Student: The target is an insect (Neoptera) dihydrofolate reductase: MVLKFNVIAAVCEGGGIGANGTLPWKLKNEMAYFTKMTSKLPPGTEGKRNVVIMGRKTWDSIPLKYRPLQNRINVVISSTMESNDNSKDVMVFRSLSSALSALEMPPYSDFCADVWLIGGAALYTESLELPSCHRLYITKILKKFDCDTFFPPIPNRFTTIKVEDVPEEKQTENGIDYEYKVYEAASSP
The starting design is a 64-residue minibinder: MSDKEILEIKILLKFIPKNFIILVIERYGKEKAIKMLKKQYKHLKSKGVKPNPKNVKFVEEILK

Modelled complex:
């Protein structure tokens, strides 16, 4: 019983994913795509919600009025964050491994559908080493930005696939070109 | 709520967030929820998961 999860990230030329705790770009349509993909429930999971797993820095980067991310169970990986607030939509675990171990069993599995890892860099690096990492949903931003955090190199076991709900054509917003790419791990458990 | 149930909830709170325990109780009722959460606790222990220090501190502050 091994829980599979997906990774989602927007990555600019050079591998950058952020600067000074925020995004160096402002792409509303890309953010809408993020929300759509992480919120879309698989068939047969009515009454459940998808999970978004993030590090504390990523959690802190979400403006207070938009967090927890709506319609998703928010899991924050942190050794320092308080875990017992009144929100039913926020859970705190000390490690990615403990979060994944909890999510694979009832009662967590009764409330949770797909699992999406949404950053930051340390969690991306850890997640790509796990055999349970299934797909990488990567927005390739075709411009270089000054970044201080980076997405790790994609391991060779991941190959590009086509997904019906993911546009294949180049996108343009605010003078910035970007493409949606999906990678899938080789079918080895 | 019995003294045994209170003790069991204190142990569970060290591993499982309060908000999730409440959610499971709301869905399944107290008796079934505690049984399910104890299975989850045993699963986490078998995987080597340690109690969350912040949950431990929370339990000590709230349930004294």
């Amino acid at each position: 019983m091994v829980l599979k999860f997906n990774v989602i990230a927007a990555v600019c030329e050079g591998g950058g994913i952020g600067a000074n705790g925020t995004l160096p770009w402002k792409l509303k349509n890309e953010m809408a795509y993020f929300t759509k993909m992480t919120s879309k429930l698989p068939p047969g999971t009515e009454g459940k919600r998808n999970v978004v797993i993030m590090g504390r820095k990523t959690w802190d980067s979400i403006p207070l009025k938009y967090r927890p991310l709506q319609n998703r169970i928010n899991v924050v990986i942190s050794s320092t964050m308080e875990s017992n607030d009144n929100s039913k939509d926020v859970m705190v675990f000390r490690s990615l491994s403990s979060a994944l171990s909890a999510l694979e069993m009832p009662p967590y599995s009764d409330f949770c559908a797909d699992v999406w890892l949404i950053g930051g860099a340390a969690l991306y690096t850890e997640s790509l080493e796990l055999p349970s990492c299934h797909r990488l949903y990567i927005t390739k931003i075709l411009k270089k930005f000054d970044c201080d955090t980076f997405f790790p190199p994609i391991p060779n076991r991941f190959t590009t696939i086509k997904v019906e709900d993911v546009p294949e054509e180049k996108q343009t917003e605010n003078g910035i070109d970007y493409e949606y790419k999906v990678y899938e791990a080789a079918s080895s458990p | 709520m019995s003294d045994k149930e209170i003790l069991e909830i204190k142990i569970l709170l060290k591993f499982i967030p309060k908000n999730f325990i409440i959610l499971v109780i709301e869905r399944y009722g107290k008796e079934k929820a505690i049984k399910m959460l104890k299975k989850q606790y045993k699963h986490l222990k078998s995987k080597g998961v340690k109690p969350n220090p912040k949950n431990v501190k929370f339990v000590e502050e709230i349930l004294k």
How does it sit?

Tutor: Every structure and outcome here is computed, not measured. On binder helix 2, Phe20, Leu23 and Val24 cover a hydrophobic patch formed by target Met91, Pro107, Tyr108 and Phe111, while Arg27 and Tyr28 hydrogen-bond to target Asp110. Helix 3 follows the target from Ser101 to Tyr108. Each step mutates the reference, meaning the best binder so far.

Student: Take phenylalanine in place of Glu26, which has no steady contact, and histidine in place of Met36, which rests on target Pro107. Does that improve binding, or is it a liability?

Tutor: It's a large predicted liability, so we keep the starting design. No reliable docking emerges. Histidine may be too polar beside the proline, but either mutation could be responsible.

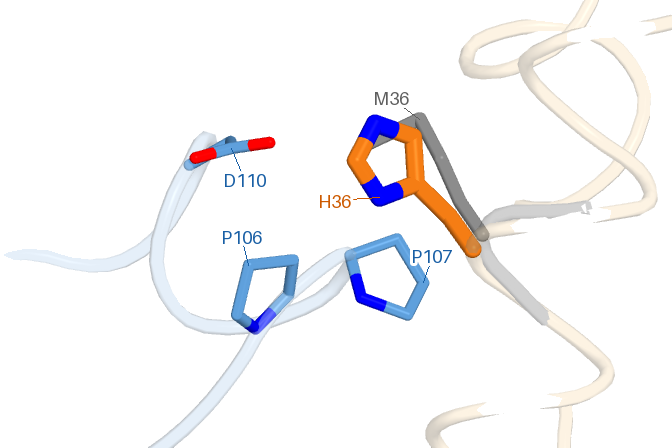
Histidine in place of Met36 near target Pro106, Pro107 and Asp110, with the old side chain gray, the new orange and target residues blue. Dashes in these pictures mark polar contacts in a single prediction; the text goes by what most predictions agree on, which may be fewer bonds.

Student: Gln40 hydrogen-bonds to the target backbone at Ala102, Met105 and Pro106, and touches Ala102, Pro107 and Tyr108. With leucine in its place, does the binder attach better?

Tutor: Yes, it's predicted to attach better, and this becomes the reference. Leucine lies against target Met105, Pro107 and Tyr108. Hydrophobic packing apparently outweighs losing both the hydrogen bonds and binder Lys47's salt bridge to target Glu104.

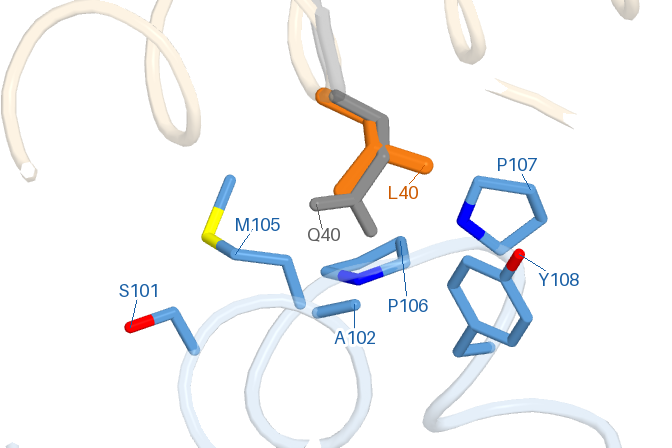
Leucine in place of Gln40, near target Ala102, Met105, Pro107 and Tyr108.

Student: Say we put lysine in place of Phe58, which now has no lasting contact. Gain, loss, or no real change?

Tutor: No real change in predicted binding, so the reference stands. Lysine hydrogen-bonds to target Ser83's backbone, while binder Glu26 loses a salt bridge to target Lys88. The two may cancel.

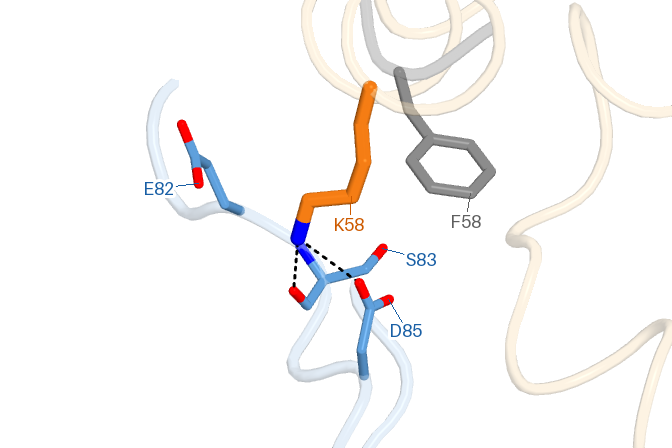
Lysine in place of Phe58, near target Glu82, Ser83 and Asp85.

Student: Asn19 hydrogen-bonds to target Asp85's backbone, and Leu23 touches target Phe111. Is threonine in place of Asn19, with lysine in place of Leu23, harmful or helpful?

Tutor: Harmful in the model, so neither stays. Lysine still reaches target Phe111 and forms a salt bridge with Asp89, but threonine only grazes that target loop. The missing hydrogen bond could be the cost, as could a charge beside the hydrophobic patch.

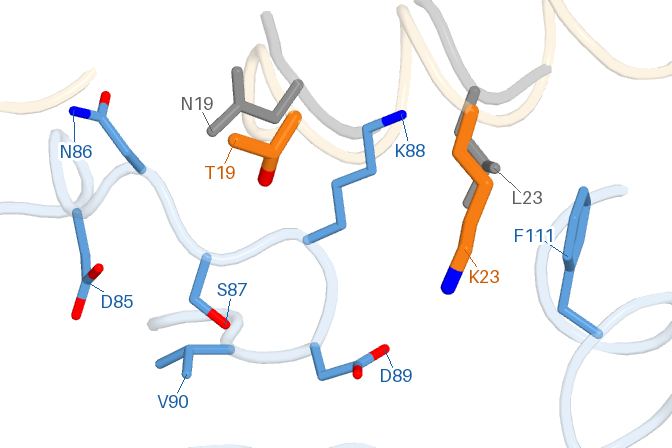
Threonine in place of Asn19 and lysine in place of Leu23, near target Asp85, Asp89 and Phe111.

Student: Does glutamine in place of Leu44, with glutamate in place of Lys54, improve binding? Leu44 sits against target Ser101 and Ala102; Lys54 has no steady partner.

Tutor: The pair is a predicted liability and is dropped. Glutamine retains target Ala102 and hydrogen-bonds to Ser98's backbone, but loses Ser101. Glutamate finds no partner, though binder Lys47 regains its salt bridge. Leucine's packing may be worth more than these polar contacts.

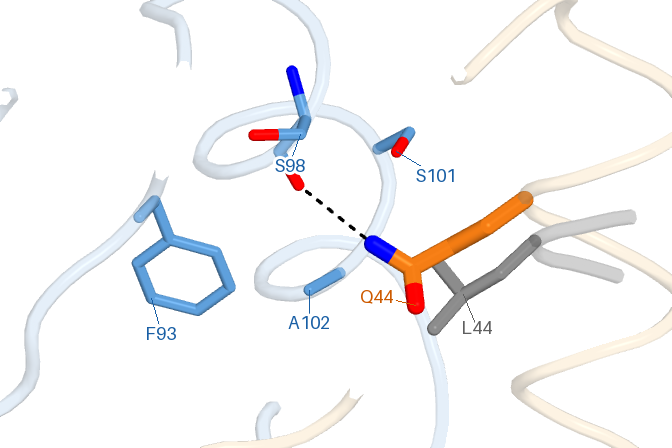
Glutamine in place of Leu44, near target Ser98, Ser101 and Ala102.

Student: Phe20 nestles among target Met91, Pro107, Tyr108 and Phe111. With tyrosine in its place, does the binder attach better?

Tutor: No, it's predicted to attach far less well, so phenylalanine stays. The binder has no convincing placement. Tyrosine adds just a hydroxyl, suggesting that the pocket lacks the room or a hydrogen-bond partner for it.

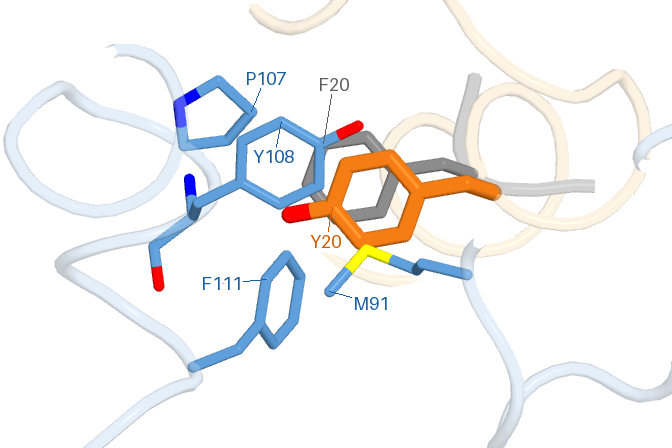
Tyrosine in place of Phe20, near target Met91, Pro107, Tyr108 and Phe111.

Student: Say we put only arginine in place of Leu44, over target Ser101 and Ala102. Gain, loss, or no real change?

Tutor: A predicted loss, so leucine stays. Arginine touches target Phe93 and Ala102 and hydrogen-bonds to Ser98's backbone. Like glutamine, it gives up target Ser101, which suggests this spot prefers a compact nonpolar side chain.

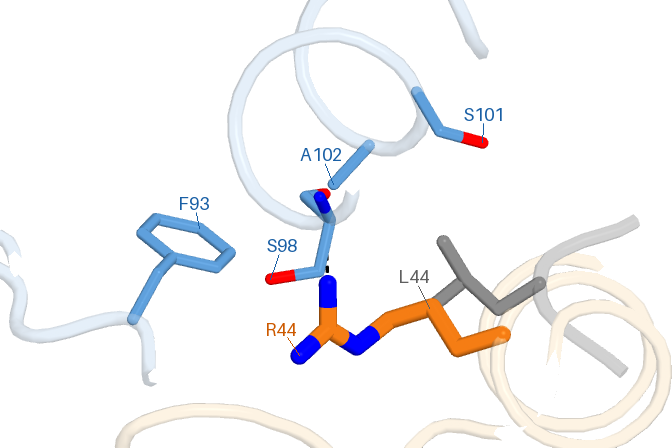
Arginine in place of Leu44, near target Phe93, Ser98, Ser101 and Ala102.

Student: Leu37 touches target Pro107, while Asn55 now holds nothing steadily. Is phenylalanine in place of Leu37, with aspartate in place of Asn55, harmful or helpful?

Tutor: Helpful, by prediction, and both enter the reference. The ring meets target Pro107, and aspartate has no steady contact. Elsewhere, binder Lys10, Phe15 and Ile16 gain contacts, while Leu40 leaves target Pro107 and binder Glu26 loses its salt bridge. Aromatic rings often stack well on proline, though neither mutation can be credited alone.

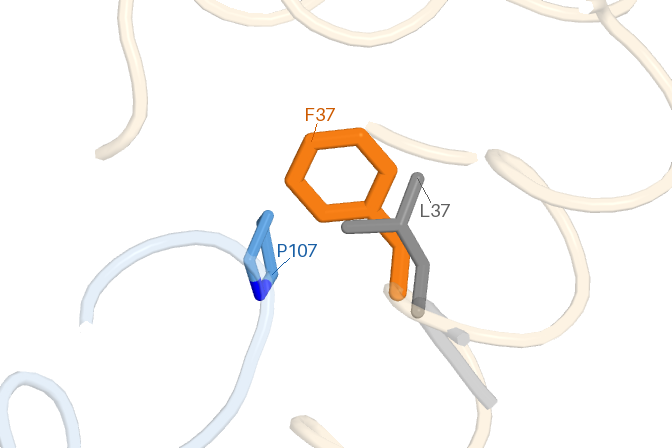
Phenylalanine in place of Leu37, near target Pro107.

Student: Phe20 occupies its pocket, and Met36 touches target Pro106 and Pro107. Does isoleucine in place of Phe20, with tyrosine in place of Met36, improve binding, or is it a liability?

Tutor: It's a severe predicted liability, and we keep neither. No dependable complex forms in the model. Branched isoleucine may fill the pocket poorly, or tyrosine may crowd the prolines.

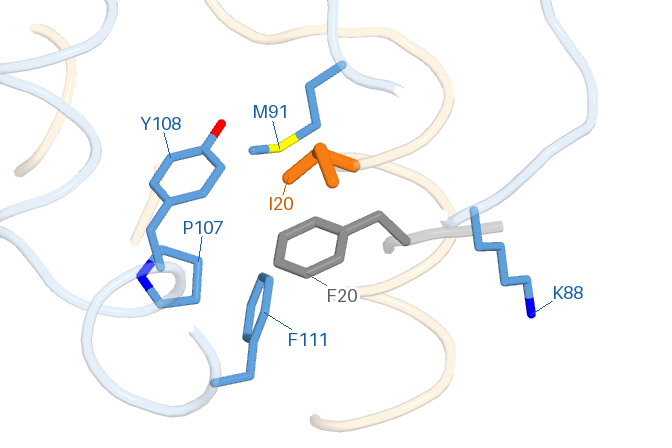
Isoleucine in place of Phe20, near target Met91, Pro107, Tyr108 and Phe111.

Student: Phe15 touches target Phe93, and Lys18 lies against target Asp85, bonding through its own backbone. With glycine in place of Phe15 and isoleucine in place of Lys18, is attachment better?

Tutor: No, predicted attachment is weaker, and the reference stands. Isoleucine preserves the Asp85 contacts, glycine makes a backbone hydrogen bond with target Val92, and binder Lys14 pairs with target Glu82. Despite those additions, flexible glycine may destabilize helix 1.

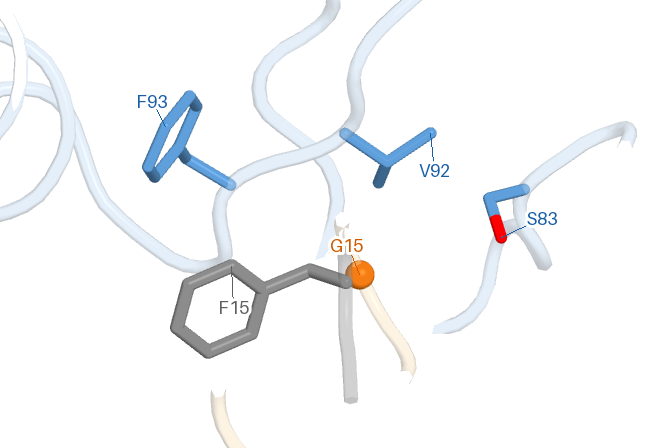
Glycine in place of Phe15, near target Ser83, Val92 and Phe93.

Student: Say we put lysine in place of Glu26, currently without a target partner. Gain, loss, or no real change?

Tutor: No real change is predicted, so glutamate stays. Lysine finds no steady partner either, which probably explains why reversing the charge matters little.

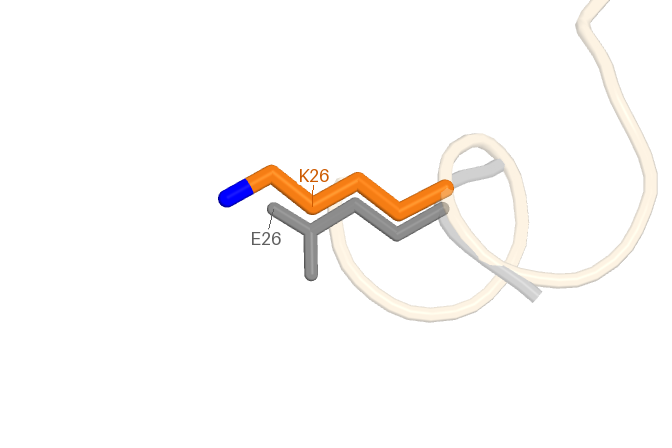
Lysine in place of Glu26, with no target residue close enough to draw.

Student: Lys10 hydrogen-bonds to target Ser83 and forms a salt bridge with Asp85; binder Phe15 touches target Phe93. Is leucine in place of Lys10, with serine in place of Phe15, harmful or helpful?

Tutor: Helpful in the predictions, giving a new reference. Leucine has no steady contact, and serine just brushes target Ser83 and Val92. Binder Lys47 gains target Ser101, and binder Lys54 pairs with target Glu82, but other packing is lost. The contacts don't readily explain the improvement.

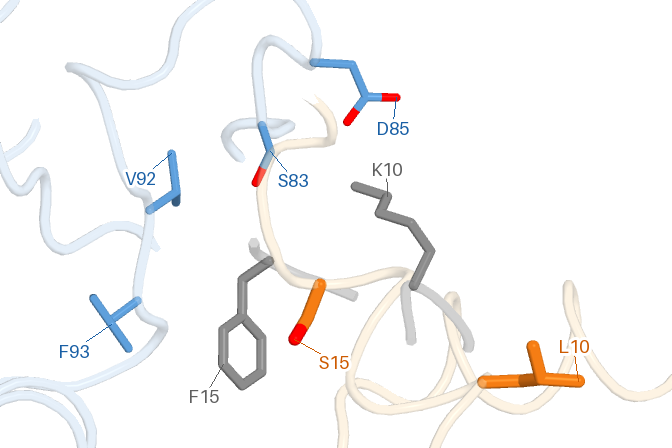
Serine in place of Phe15 and leucine in place of Lys10, near target Ser83, Asp85, Val92 and Phe93.

Student: Leu13 makes no steady target contact. Does alanine in its place improve binding, or is it a liability?

Tutor: It's a large predicted liability, so leucine stays. Alanine has no target partner either, and binder Lys54's salt bridge disappears. Leucine may support the binder's own fold, a job the much smaller alanine would do poorly.

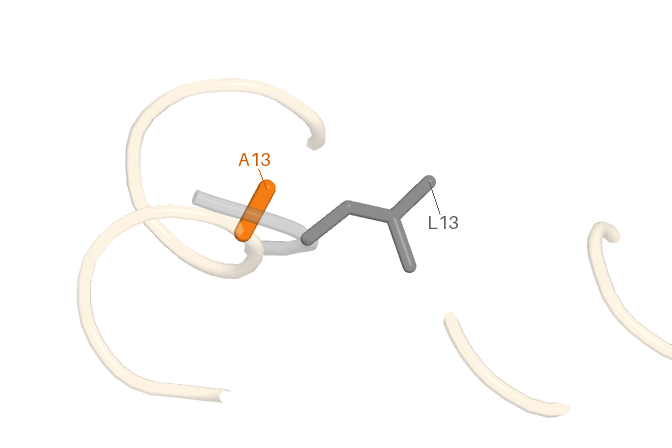
Alanine in place of Leu13, with no target residue close enough to draw.

Student: Ile16 skims target Asp85 and Tyr108, and binder Phe58 has no lasting contact. With valine in place of Ile16 and lysine in place of Phe58, does the binder attach better?

Tutor: No, it's expected to attach far less well, and both are discarded. Valine's contacts remain faint, while binder Lys58 and Asp55 form salt bridges with target Glu82 and Arg94, respectively. That doesn't explain the drop; poorer packing inside the binder might.

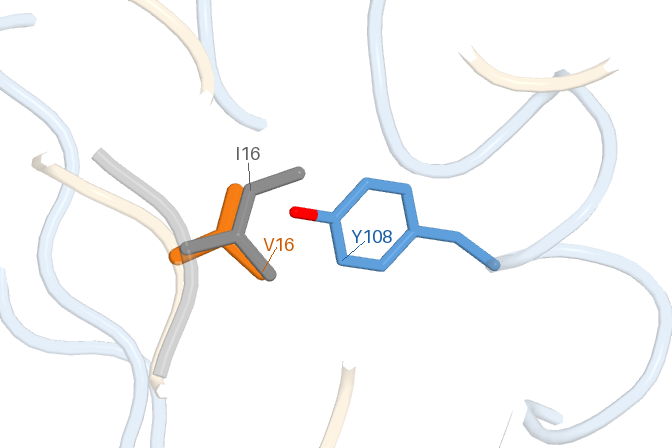
Valine in place of Ile16, near target Tyr108.

Student: Say we put leucine in place of the pocket residue Phe20, and aspartate in place of Lys39, which grazes target Met105. Gain, loss, or no real change?

Tutor: A predicted loss, so the reference stands. Leucine reaches target Tyr108 and Phe111 but misses Met91 and Pro107, and binder Arg27 loses its hydrogen bond to target Asp110. Aspartate still grazes Met105. An underfilled pocket seems likely, though the new charge may contribute.

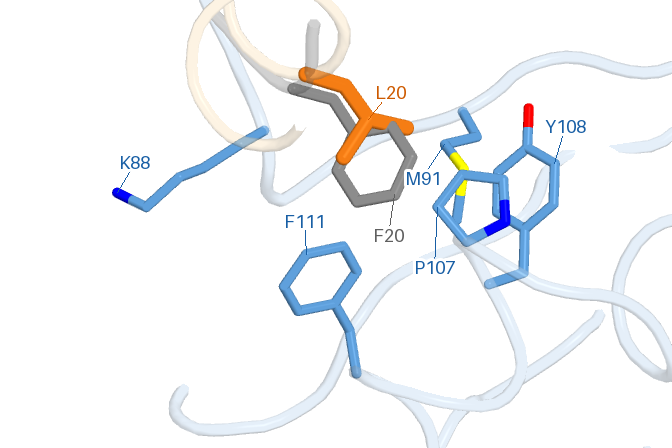
Leucine in place of Phe20, near target Met91, Pro107, Tyr108 and Phe111.

Student: Is asparagine in place of Lys39, at that glancing contact with target Met105, harmful or helpful?

Tutor: Helpful, as modelled, and it joins the reference. Asparagine's contact is just as faint, but binder Ser15 gains a backbone hydrogen bond to target Ser83. The benefit may be indirect, through a small shift in how the binder sits.

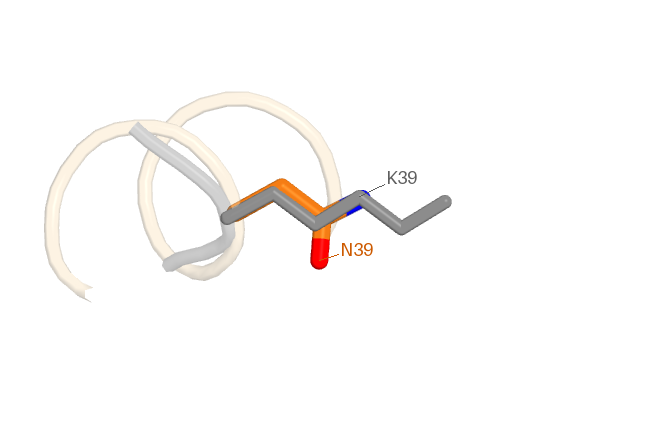
Asparagine in place of Lys39, with no target residue close enough to draw.

Student: Which design is best overall?

Tutor: This latest reference, with a confidently modelled interface and far better predicted binding than the start. It carries Leu10, Ser15, Phe37, Asn39, Leu40 and Asp55: MSDKEILEILILLKSIPKNFIILVIERYGKEKAIKMFKNLYKHLKSKGVKPNPKDVKFVEEILK

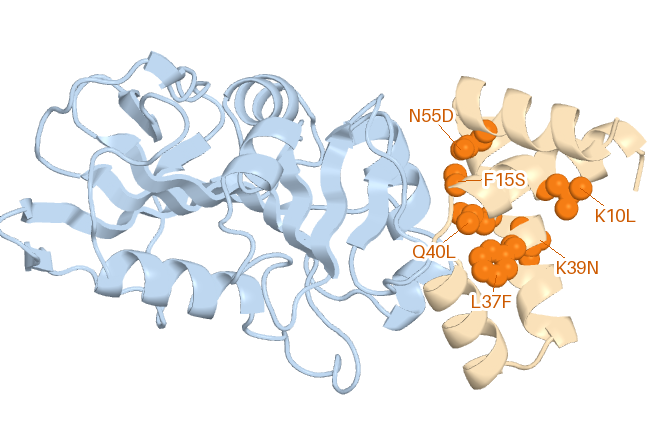
The final complex, with the target pale blue, the binder pale orange and side chains that differ from the start as orange spheres.

Student: So what does this target want from a binder?

Tutor: The predictions favor a hydrophobic center. Binder Phe20 fills the pocket of target Met91, Pro107, Tyr108 and Phe111, flanked by binder Leu23 and Val24. The binder's Met36 and Phe37 cover target Pro107, and leucines at 40 and 44 suit the surface around target Ala102. At the rim, binder Asn19 hydrogen-bonds to the target's Asp85 loop, binder Arg27 and Tyr28 to target Asp110, and binder His43 to target Glu104.

They argue against replacing Phe20, putting long polar side chains at 40 or 44, or shrinking Leu13. Changes to binder Ile16, Asn19, Leu23 and Met36 also look risky, though that evidence comes from paired mutations. An extra salt bridge or hydrogen bond is no assurance of better predicted binding.